Q: The target is the uncharacterized protein K02A2.1 from Caenorhabditis elegans: MTSDRNGKLKPRLEAALNALKSVPCVDKQKLGAFGFCIGGLCSLDCARYRFDGIRAVISFHGTLTPIEGIPLELLDDNSIQVHHGDADKHVSKVTVDAFHEEMRARNSDFVFISHGKAMHSFTDPESAGIAPSGVGYDANAEKRSWKATLEFLKEAFA

The starting binder is a nanobody: EVQLVESGGGLVQPGGSLRLSCAASGFTLSRRYAIGWVRRAPGKGEELVARLYLFLGSTSYADSVKGRFTISADISKNTAYLQMNSLRVEDTAVYYCAKAGSFFFIGGPIFDYWGQGTLVTVSS

A: All structures and outcomes here are predictions from a model, so real binding may differ.

Q: With each chain numbered sequentially, does Ile106 to Leu in the binder's CDR3 improve binding, or is it a liability?

A: Neither; it's predicted to be neutral. Leucine keeps the backbone hydrogen bond with target Gly32 and the packing against Ala33, Phe34 and Leu153, losing only Phe157. The starting design remains the parent, the best so far on which each variant is built.

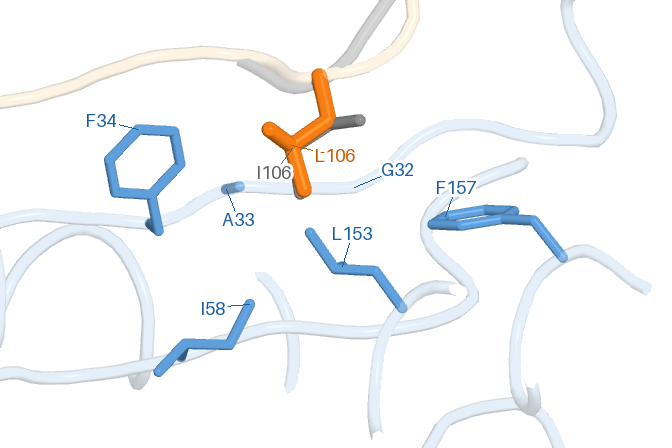
Ile106 to Leu, with the old side chain gray, the new one orange, and target residues including Gly32, Phe34, Leu153 and Phe157 blue. Throughout, dashed lines are the polar contacts of just the one model drawn; the text counts only contacts that most of the models share.

Q: Is binding preserved, improved, or reduced following Arg32 to Gln in CDR1?

A: Preserved, the model predicts. The salt bridge to target Asp124 becomes a hydrogen bond, contact with target Phe36 persists, and binder Ser30 adds a hydrogen bond to Asp124. The charge seems dispensable, but the parent stays.

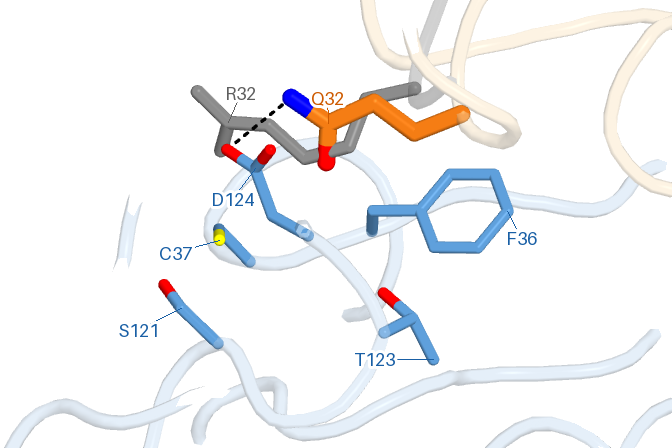
Arg32 to Gln, with target Phe36, Thr123 and Asp124.

Q: Claim: the variant with Arg31 to Phe in CDR1 binds better than the parent. Agree or disagree?

A: Disagree; it's predicted to bind slightly worse. Arginine forms a salt bridge with target Glu142. Phenylalanine instead lies against Thr123, Glu142 and Trp146, with a backbone hydrogen bond to Glu142, which may not quite repay the lost charge pair.

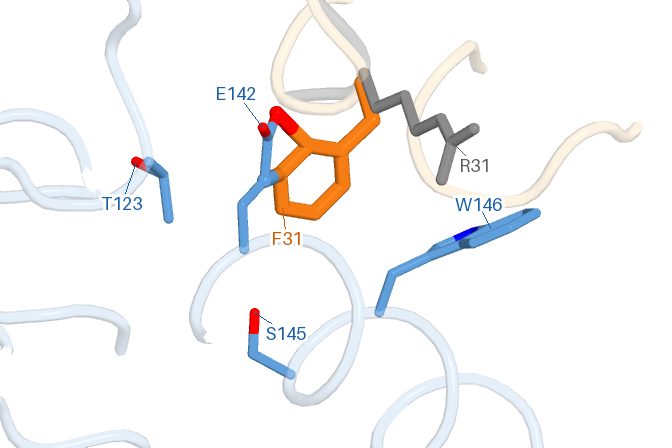
Arg31 to Phe, with the old binder overlaid on the new pose beside target Thr123, Glu142 and Trp146.

Q: Does combining Arg32 to Gln with Ser102 to Gly, Phe104 to Leu and Ile106 to Leu in CDR3 improve binding, or is it a liability?

A: It greatly improves predicted binding, and this variant becomes the parent. Binder positions 102, 104 and 106 keep their backbone hydrogen bonds to target Phe36, Phe34 and Gly32, respectively. Gln32 loses target Asp124, Leu104 loses Phe36, and Leu106 loses Ala33, so the contacts don't explain the gain. The substitutions at 32 and 106 are each neutral alone, and none of the four can be credited individually.

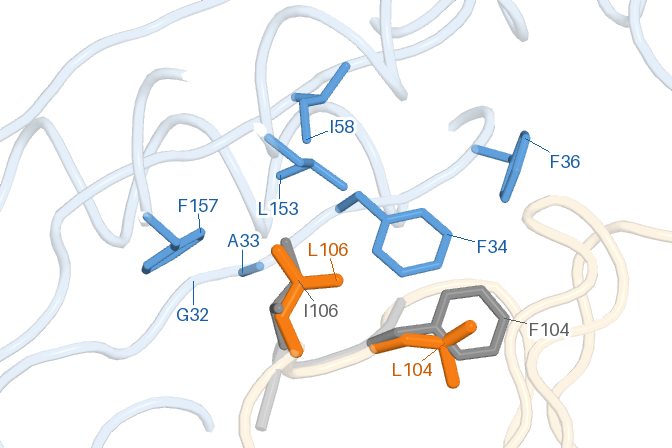
Ile106 to Leu and Phe104 to Leu, with target Gly32, Phe34, Phe36 and Leu153.

Q: Is binding preserved, improved, or reduced following Tyr53 to Phe and Ser58 to Asp in CDR2, plus Ala100 to Gly and Phe105 to Leu in CDR3?

A: Greatly reduced, by prediction. Tyr53 only grazes target Phe34, whereas Phe53 meets Phe34, Phe36 and Trp146. Asp58 also reaches Trp146, and position 100 has no stable contact either way. Leu105 keeps target Ala16 and Leu20 but loses Leu17, Ala33 and Ile54. Underfilling that hydrophobic pocket is a plausible cause, though the substitutions can't be separated.

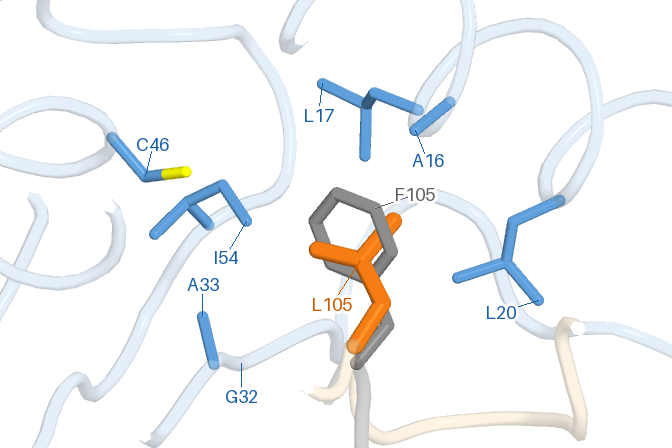
Phe105 to Leu, with target Ala16, Leu17, Leu20, Ala33 and Ile54.

Q: Claim: the variant with Thr28 to Asp and Arg31 to Met in CDR1, plus Gly102 to Leu and Phe103 to Gln in CDR3, beats the parent. Agree or disagree?

A: Disagree; it's expected to bind far worse, and the model can't place it reliably. In the parent, Thr28 touches target Glu126, Arg31 pairs with Glu142, and Gly102 bonds to the Phe36 backbone. Binder Phe103 nestles among target Leu13, Ala33, Gly39, Cys42, Ser43 and Cys46. A polar amide probably suits that largely nonpolar site poorly, but any of the four could contribute.

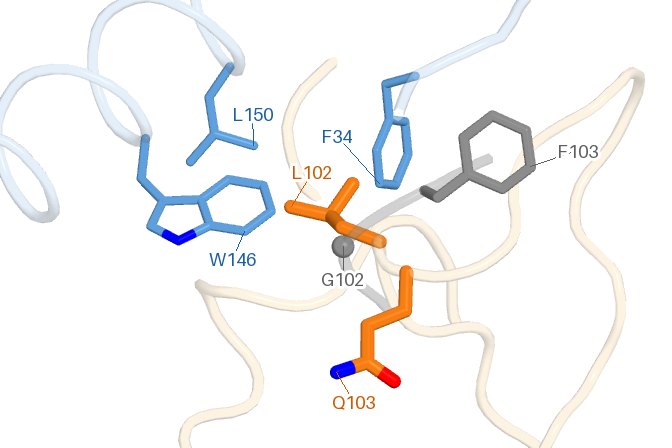
Phe103 to Gln and Gly102 to Leu, with the old binder overlaid on the new pose beside target Phe34, Trp146 and Leu150.

Q: Does Phe105 to Gln alone improve binding, or is it a liability?

A: It's a severe predicted liability. Phenylalanine sits among target Ala16, Leu17, Leu20, Ala33 and Ile54, whose side chains offer an amide no hydrogen bond partner. That mismatch is an inference, since the variant has no dependable modelled position.

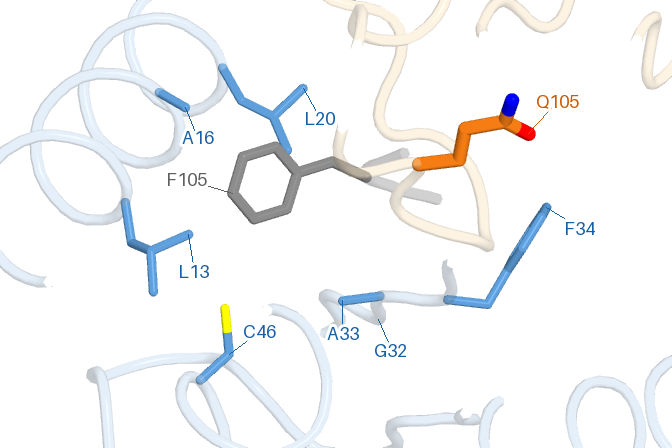
Phe105 to Gln, with target Leu13, Ala16, Leu20 and Ala33.

Q: Is binding preserved, improved, or reduced following Phe105 to Tyr?

A: Greatly reduced in the prediction, again with uncertain placement. Tyrosine keeps the ring and adds only a hydroxyl, so aromaticity isn't enough. Burying that hydroxyl among the target's aliphatic side chains may be costly, or it may not fit.

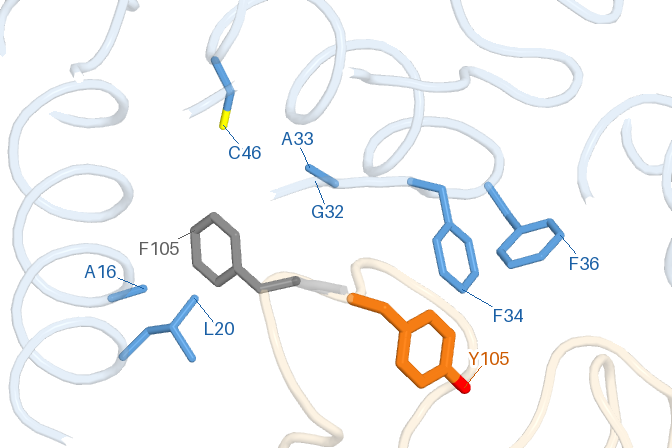
Phe105 to Tyr, with target Ala16, Leu20, Ala33 and Cys46.

Q: Claim: the variant with Pro109 to Val in CDR3 is a better binder than the parent. Agree or disagree?

A: Agree, it's predicted to bind better and becomes the parent. Proline makes no lasting contact, and valine merely brushes target Leu20. Meanwhile, binder Phe105 loses target Ala33, and Leu106 loses Phe157. These contacts don't account for the gain; perhaps removing proline's backbone restraint lets the loop settle.

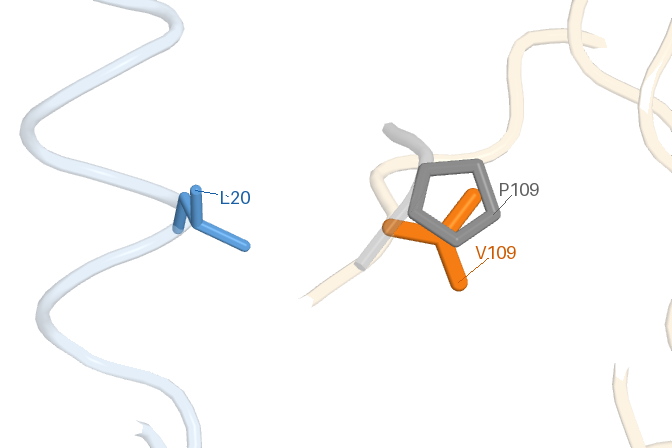
Pro109 to Val, with target Leu20.

Q: Does Leu106 to Phe improve binding, or is it a liability?

A: It's a liability, according to the model. The ring reaches target Phe157 and retains Gly32 and Leu153, but gives up Phe34. Binder Arg31 also loses its packing against target Glu142. Since isoleucine and leucine fare alike here, a branched aliphatic shape seems the better fit.

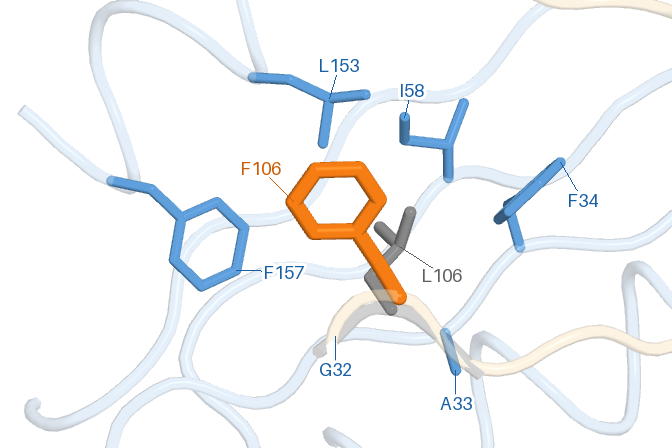
Leu106 to Phe, with target Gly32, Phe34, Leu153 and Phe157.

Q: Is binding preserved, improved, or reduced following Gly107 to Ala in CDR3?

A: Predicted binding is sharply reduced. Glycine skims target Val26, Lys30 and Leu31, while alanine presses against Leu20 and Val26. The binder's CDR1 contacts change too, gaining backbone hydrogen bonds to target Glu126 but losing the salt bridge to Glu142. The added methyl may crowd the site or disfavor a backbone shape that glycine permits.

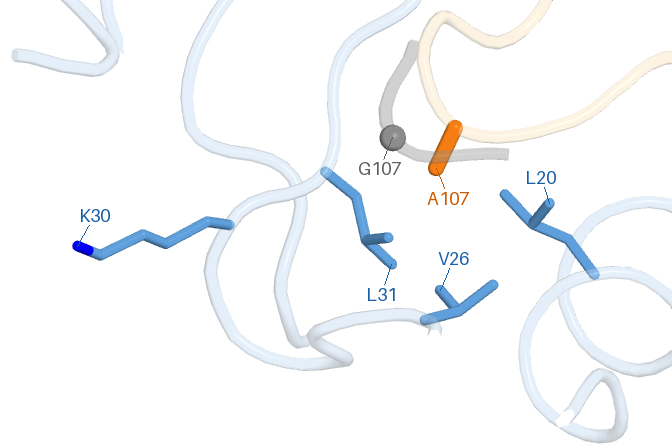
Gly107 to Ala, with target Leu20, Val26, Lys30 and Leu31.

Q: Claim: the variant with Ile110 to Gln in CDR3 outperforms the parent. Agree or disagree?

A: Disagree; its computed binding is far worse. Isoleucine covers Ala19 and Leu20 on a target helix, whereas glutamine contacts Ala16 instead. Losing that hydrophobic cover probably outweighs gains elsewhere, such as binder Phe55 reaching target Thr149.

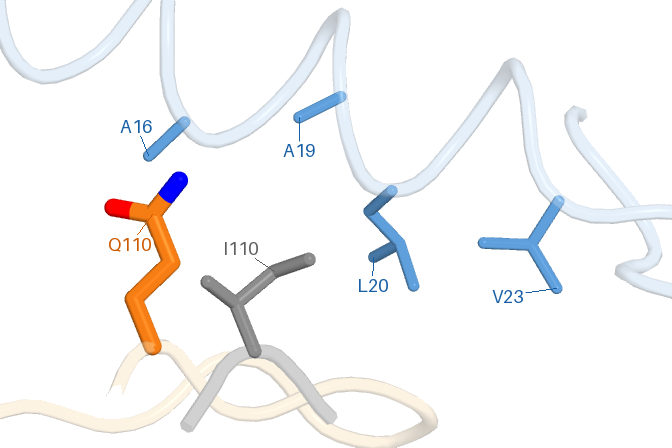
Ile110 to Gln, with target Ala16, Ala19, Leu20 and Val23.

Q: Does Phe105 to Trp improve binding, or is it a liability?

A: It slightly improves predicted binding and is carried into the parent. Tryptophan keeps target Ala16, Leu17, Leu20 and Ile54 and adds Ala33 and Cys46, while binder Leu106 regains target Phe157. Taken with leucine, glutamine and tyrosine, this suggests a pocket that favors a large, mostly nonpolar ring without a hydroxyl at its tip.

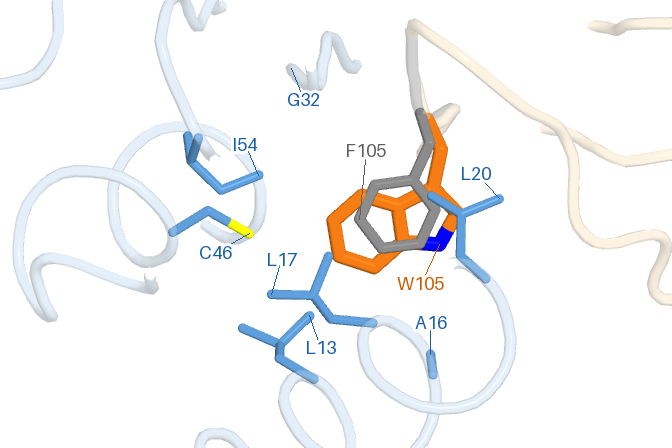
Phe105 to Trp, with target Ala16, Leu17, Leu20, Cys46 and Ile54.

Q: Is binding preserved, improved, or reduced following Phe55 to Met in CDR2?

A: Reduced, as modelled. Methionine still meets target Phe36, Phe60 and Trp146, but loses Thr123 and the backbone hydrogen bond to Trp146. Neighboring binder Leu56 loses its own bond to Trp146 and its contact with target Phe34. A rigid ring may brace this aromatic cluster better than a flexible chain.

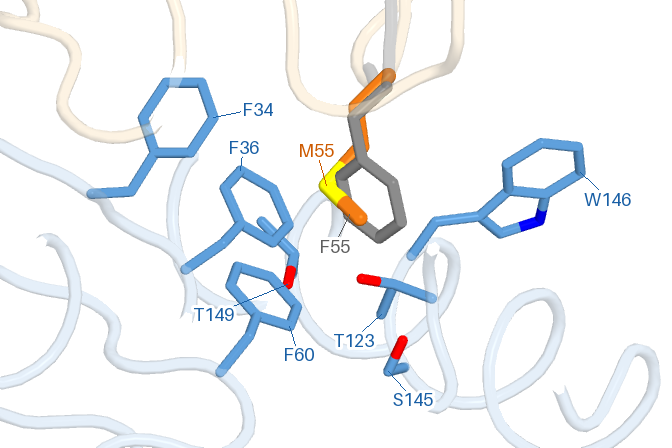
Phe55 to Met, with target Phe36, Phe60, Thr123 and Trp146.

Q: Which design is best overall?

A: The one carrying Arg32 to Gln, Ser102 to Gly, Phe104 to Leu, Phe105 to Trp, Ile106 to Leu and Pro109 to Val, which is predicted to bind far better than the start, with a confidently modelled interface.

Its sequence is: EVQLVESGGGLVQPGGSLRLSCAASGFTLSRQYAIGWVRRAPGKGEELVARLYLFLGSTSYADSVKGRFTISADISKNTAYLQMNSLRVEDTAVYYCAKAGGFLWLGGVIFDYWGQGTLVTVSS

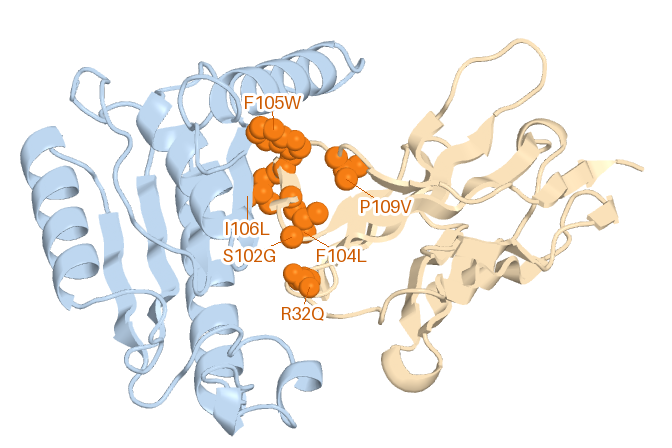
The whole final complex, with the target pale blue, the binder pale orange, and side chains that differ from the start as orange spheres.

Q: What does this target want from a binder?

A: The predictions favor a CDR3 whose backbone at Gly102, Leu104 and Leu106 pairs with the target strand from Gly32 to Phe36, with Phe103 and Trp105 filling the hydrophobic space alongside. They favor leucine or isoleucine at binder position 106, glycine at 107, valine over proline at 109, and isoleucine at 110 against the target helix. Outside CDR3, they prefer Phe55 in the target's aromatic cluster and, mildly, Arg31 opposite target Glu142, while binder position 32 needs no charge.

In the binder, they argue against glutamine at 105 or 110, tyrosine at 105, phenylalanine at 106, methionine at 55, and even a methyl at 107. Leucine at 105 and glutamine at 103 are also suspect, though each appears only alongside other substitutions.